# Recognizing a mixed polar and nonpolar surface on RAN guanine nucleotide release factor

A surface that places carboxylates beside hydrocarbon side chains poses a chemical problem: a partner that covers the nonpolar groups also strips water from the charged ones. RAN guanine nucleotide release factor presented such a site to a 65-residue minibinder, across a sheet and its bordering helices and loops. All structures were predicted, and binding outcomes were scored from their interfaces rather than measured.

Target sequence: MDSSGGQPLFGGAFSAHLPPASVDVSELRQVPDNQEVFVHPSTDQSVIVELLEYQAGVPDDSAARHHFEDLAGSAAGSEVLSQEPLAPQLLALTGCRSAWCLTARQLVAKFNEEAQNEVRLHLALLRLPQHHTDLLLSFNHPTHIHPLSSSATAPHASSGPSPAPWTVDDFTTLVCSLRLLDPSIFG

Starting binder: RRRLVIVKKGGKFVVYYDDDDDDDDDEIAEEIENYLNSDEFKEQYGDEPTDRQITHQIILNFLFR

Co-folded model of the target and the binder:
Amino acid sequence: MDSSGGQPLFGGAFSAHLPPASVDVSELRQVPDNQEVFVHPSTDQSVIVELLEYQAGVPDDSAARHHFEDLAGSAAGSEVLSQEPLAPQLLALTGCRSAWCLTARQLVAKFNEEAQNEVRLHLALLRLPQHHTDLLLSFNHPTHIHPLSSSATAPHASSGPSPAPWTVDDFTTLVCSLRLLDPSIFG
Amino acid sequence: RRRLVIVKKGGKFVVYYDDDDDDDDDEIAEEIENYLNSDEFKEQYGDEPTDRQITHQIILNFLFR
Repeated sequence: MDSSGGQPLFGGAFSAHLPPASVDVSELRQVPDNQEVFVHPSTDQSVIVELLEYQAGVPDDSAARHHFEDLAGSAAGSEVLSQEPLAPQLLALTGCRSAWCLTARQLVAKFNEEAQNEVRLHLALLRLPQHHTDLLLSFNHPTHIHPLSSSATAPHASSGPSPAPWTVDDFTTLVCSLRLLDPSIFG
Repeated sequence: RRRLVIVKKGGKFVVYYDDDDDDDDDEIAEEIENYLNSDEFKEQYGDEPTDRQITHQIILNFLFR
């Protein structure tokens, strides 16, 4: 339908092509103003878009790892699998001087459970130093749900036909389609 | 629509739903509160976790329920 316009983010200051059937989490939970969070209606997949403070002391080729390590804290079972530059010319986001993709594996046991799930994290970091912003997009892609985890039996909110699970290509489309419409969001 | 509220009072997190009188939701908020105040969470992120760290961990631990 409206593939050239995308969906509004951050009050319309950005637009992007969200993965199909995305459900905005702000309708279910409080989300900080610098985050946009979307979930798949029938899987445990999520995407998060974040406007973070630009980390000037961190070189471009290590900034995605820096933000991943901040997110992971001291968790055991997390591992960076790959880091790849993304040519800024592939992005709708103008003024992006540095773009990197990072893939990581996280082993996550639900609180008070021992069964571990494997979640593949895909991170795209788009740096906008002129706006003092590190723009980070994340895709949580569960790749193995332990049969004894409560996640293996949890019902989802939707009872209708299940939309297809999101793919890495859906995440890439989101990342490359992101567009800044109103630079005054940065002040 | 009900929303989960997370605030910090006296060094501890307090978690509740602000527009909901459903008892099942109170149990979920209590589980999140217990998690954020747990030794496990404090070992992972220290005494001053960022909103970013909290959001991502709630998604990983509780969104899949």

Each mutant was made from, and compared with, the best design so far, called the baseline.

## The third helix at the acidic patch

The first mutant carried arginine in place of Gln53, a residue of the binder's third helix that hydrogen-bonded to both the backbone and side chain of target Asp70. Predicted binding was greatly reduced. No reliable placement of the binder emerged, so the cause was uncertain; arginine, despite its complementary charge, may have been too long to reproduce the amide's bonds.

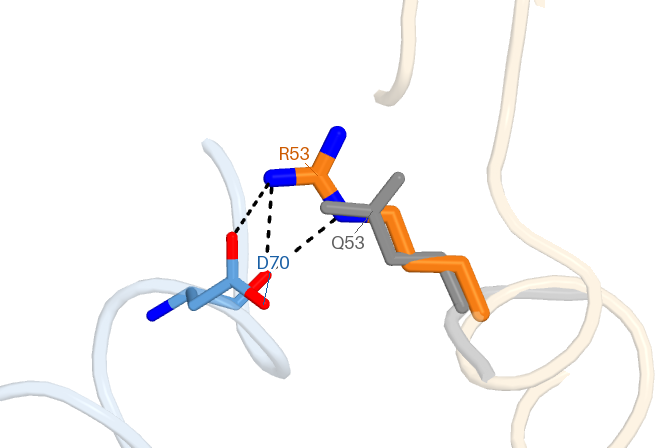
Arginine in place of Gln53 beside target Asp70, with the old side chain gray, the new one orange and the target blue. These views use one predicted model apiece and draw its polar contacts as dashes; some don't hold up in repeat predictions, and the text doesn't count them.

Next came tryptophan in place of Arg52. The arginine formed salt bridges with target Glu50 and Asp70, bonded to the His67 backbone and lay against Leu52 and Leu71. The mutant was inferior by the score. Tryptophan touched target Glu50, His67 and Leu136, but the salt bridges vanished, as did the bonds from binder Gln53 and His56 to the carboxylates. Aromatic packing apparently could not replace this polar network.

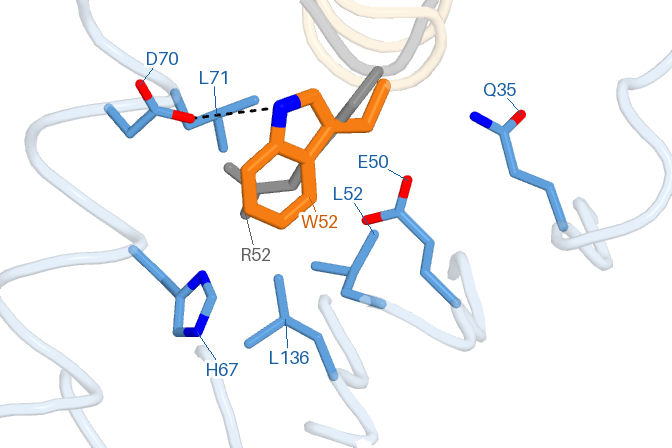
Tryptophan in place of Arg52, among target Glu50, His67, Asp70 and Leu136.

## The tail and the flanking loops

In the binder's tail, proline was put in place of Leu63, which rested on target Val39. Predicted binding improved, and this mutant became the baseline. Proline made no persistent contact, but binder Arg3 reached target Ser26 and Arg29, binder Leu60 met target Asn140, and binder Phe64 shifted to a different patch. By restricting the backbone, proline may have repositioned its neighbors.

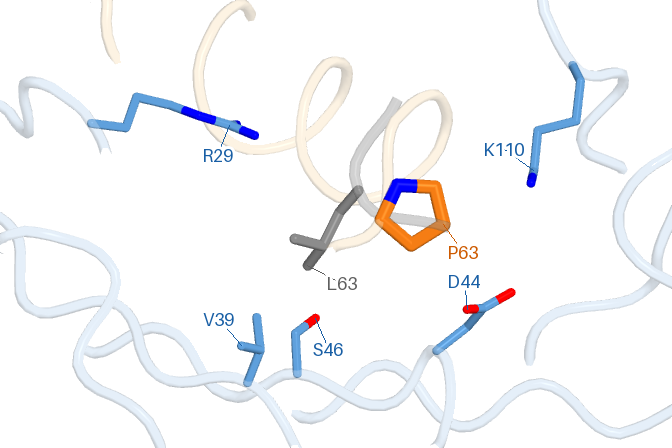
Proline in place of Leu63, with target Val39, Asp44 and Lys110.

A double mutant had arginine in place of Ile59, which touched target Val25 and Val37, and threonine in place of Asn61, which bonded to the backbone of target Phe111. Predicted binding was reduced. Arginine lay against target Val37 and Val39, and threonine against Lys110 and Phe111. A charge among valines was a plausible cost, although neither substitution was tested alone.

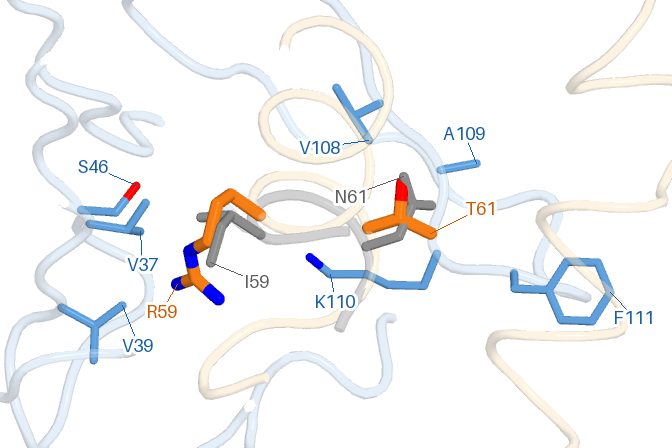
Arginine and threonine in place of Ile59 and Asn61, near target Val37, Val39, Lys110 and Phe111.

In the second helix, tyrosine was tried in place of Glu43, whose backbone bonded to target Ser74. Predicted binding was essentially unchanged, and the baseline stood. Tyrosine only grazed that serine, suggesting that neither the glutamate nor this peripheral bond contributed much.

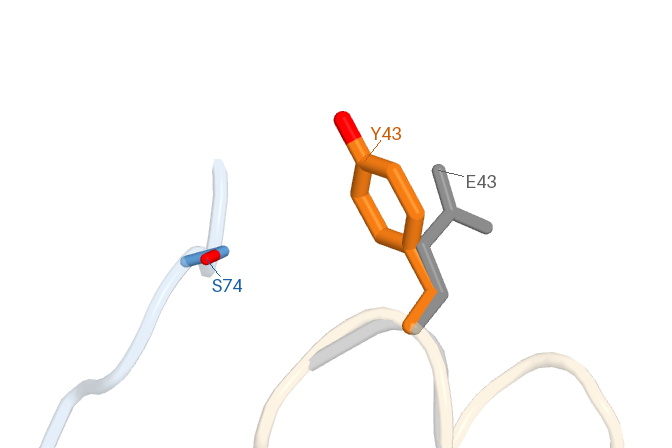
Tyrosine in place of Glu43, beside target Ser74.

Serine in place of Phe64 removed a ring that now lay on target Val25, Leu28 and Arg29. The mutant scored about level with the baseline and was not kept. Serine brushed target Thr43, while the backbone of binder Phe62 gained a bond to target Arg29. An adaptable tail may have offset the lost packing.

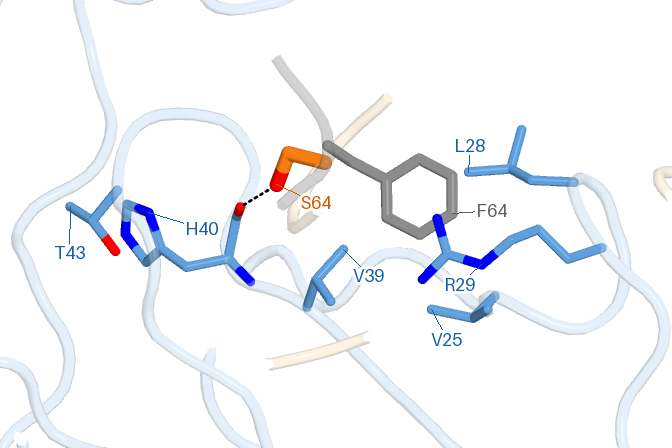
Serine in place of Phe64, with target Val25, Leu28, Arg29 and Thr43.

Serine was also put in place of Thr55, which both leaned on and hydrogen-bonded to target Gln35. Predicted binding held steady, leaving the baseline as it was. Serine retained the bond and touched target Pro32, so threonine's methyl group seemed dispensable.

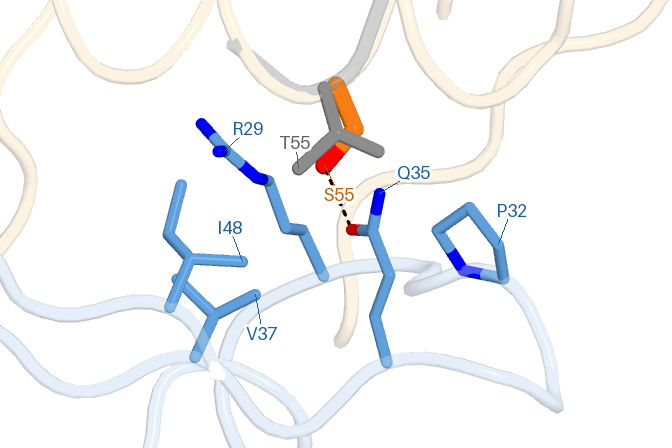
Serine in place of Thr55, near target Pro32 and Gln35.

Another mutant combined valine in place of Asn61, the partner of the target's Phe111 backbone, with lysine in place of Phe64, which covered target Val25, Leu28 and Arg29. By the score it was comparable to the baseline, which was retained. Valine met target Lys110 and Phe111, whereas the new lysine only skimmed Ser42, Thr43 and Asp44. Both substitutions could have been neutral, or their effects could have canceled.

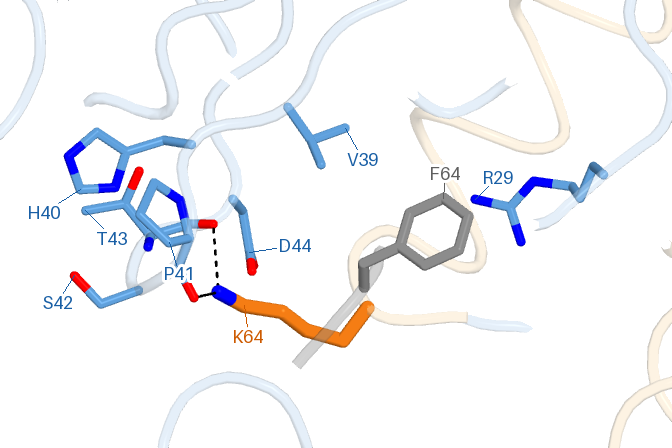
Lysine in place of Phe64, near target Ser42, Thr43 and Asp44.

## The face of the sheet

Leucine was introduced in place of His56, which sat against target Ile48 and Leu71 and hydrogen-bonded to Glu50. A large reduction in predicted binding followed. Leucine preserved the nonpolar contacts but could not bond to the carboxylate, and binder Thr55 lost its bond to target Gln35. Covering polar groups without offering them a partner was probably costly.

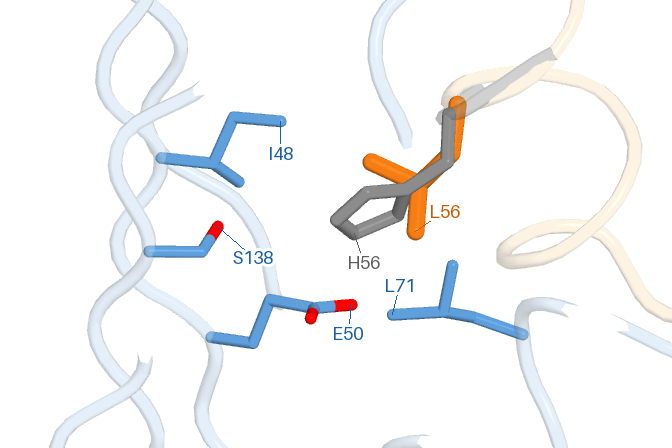
Leucine in place of His56, among target Ile48, Glu50 and Leu71.

Valines in place of both Thr55 and His56 altered the side chains that bonded to target Gln35 and Glu50, respectively. This mutant was far inferior by the score. Binder Val55 touched only target Pro32, and binder Val56 only target Leu71. The loss of polarity at position 56 could have sufficed, leaving the share of position 55 unknown.

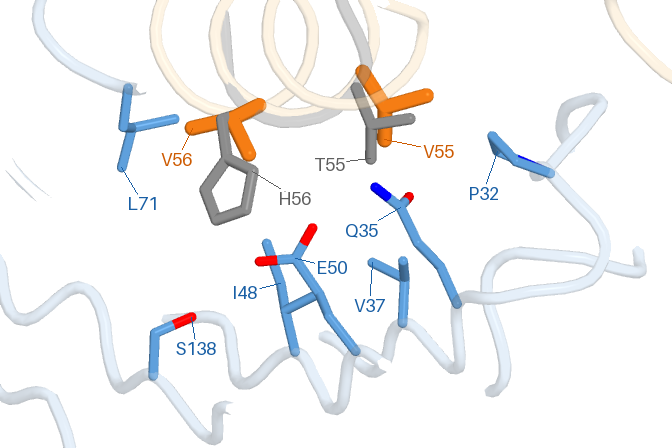
Valines in place of Thr55 and His56, with target Pro32, Gln35, Glu50 and Leu71.

Isoleucine in place of Arg2, which lightly brushed target Leu28, was then paired with leucine in place of His56, the partner of target Glu50. Again predicted binding was sharply reduced. Isoleucine found no lasting contact, and leucine lay on target Ile48 and Leu71 without a hydrogen bond. Since that leucine had a similar effect alone, it was the likely cause.

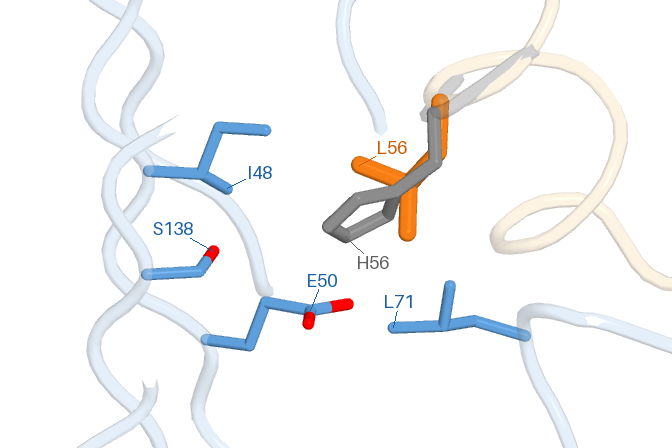
Leucine in place of His56, with target Ile48, Glu50, Leu71 and Ser138.

The next mutant had isoleucine in place of Leu60, which contacted target Val108 and Asn140, and methionine in place of Pro63, which had no regular partner. It scored far below the baseline. Isoleucine kept only target Val108, methionine reached target Val25 and Arg29, and binder His56 lost its contact with target Ile48 and its bond to Glu50. Branching close to the helix backbone, a freer tail, or both may have unseated the helix.

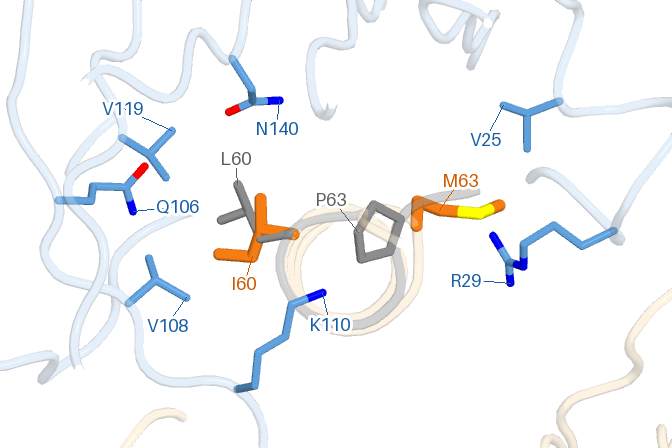
Isoleucine and methionine in place of Leu60 and Pro63, with target Val25, Arg29, Val108 and Asn140.

## From the rim to the third helix

At the rim, isoleucine in place of Arg2 accompanied tyrosine in place of Glu40; the old residues made glancing contact with target Leu28 and Phe111, respectively. The pair reduced predicted binding. Isoleucine grazed target Glu27 and Leu28, and tyrosine had no consistent partner. Binder Glu43 and Gln44 lost bonds around target Ala72 and Ser74, but some of these had also disappeared in neutral mutants, so the contacts gave no clear explanation.

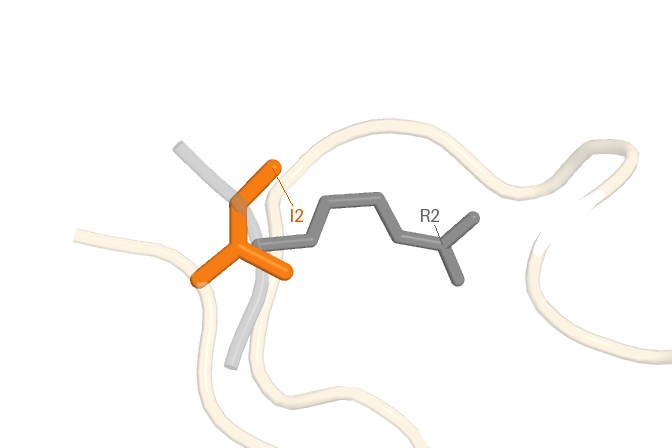
Isoleucine in place of Arg2, with no target residue near enough to be drawn.

Leucine in place of Ile58, which scarcely reached target Arg29, was combined with valine in place of Asn61, which bonded to the target's Phe111 backbone. The mutant was superior by the score and became the baseline. Leucine remained marginal to the interface, while valine traded the hydrogen bond for packing against target Lys110 and Phe111. That packing and leucine's preference for helices may have helped together. Neither could be credited alone, particularly as the same valine had appeared in a neutral mutant.

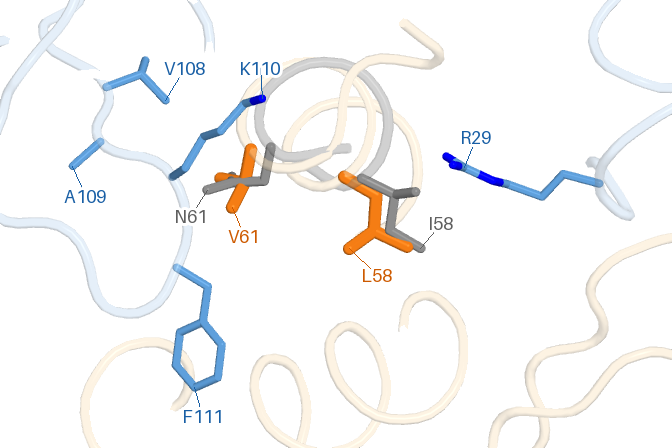
Leucine and valine in place of Ile58 and Asn61, near target Arg29, Lys110 and Phe111.

On this baseline, glutamine was put in place of His56, which still touched target Ile48 and Leu71 and bonded to Glu50. Predicted binding was about the same, and histidine was retained. Glutamine lay on target Leu71 and bonded to Asn140 instead. Unlike leucine or valine, it could engage a polar neighbor, which probably explained why it was tolerated.

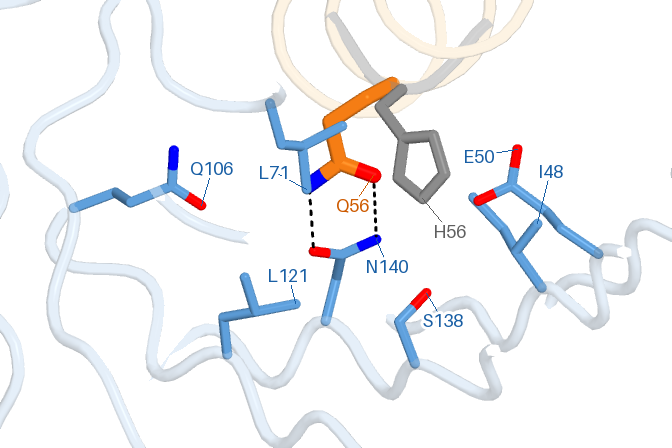
Glutamine in place of His56, among target Ile48, Glu50, Leu71 and Asn140.

## The interface as a whole

The best design carried leucine in place of Ile58, valine in place of Asn61 and proline in place of Leu63. Its interface was modeled with confidence, and its predicted binding was greatly improved over the start.

Final binder: RRRLVIVKKGGKFVVYYDDDDDDDDDEIAEEIENYLNSDEFKEQYGDEPTDRQITHQLILVFPFR

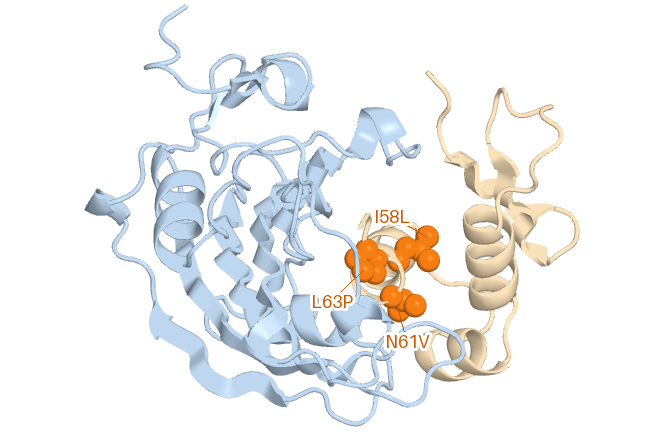
The final complex, with the target pale blue, the binder pale orange and the side chains that differ from the start as orange spheres.

The predictions favored a helix whose chemistry followed that of the surface beneath it. At the polar end, binder Arg52 paired with target Glu50 and Asp70, and binder Gln53 bonded to that same aspartate. Position 55 accepted either small hydroxyl side chain facing target Gln35, and position 56 called for one that could both pack and hydrogen-bond, histidine or glutamine. Farther along, the best design was aliphatic: binder Ile59 lay on target Val37, Leu60 on target Val108 and Val119, and Val61, introduced together with Leu58, on target Lys110 and Phe111. Proline was preferred at binder position 63, whereas positions 43 and 64 tolerated change.

The predictions disfavored tryptophan at binder position 52, arginine at 53 and a purely nonpolar side chain at 56. Less certainly, because the evidence came from double mutants, they also argued against a charge at 59 and against reshaping Leu60 while giving up the tail's proline.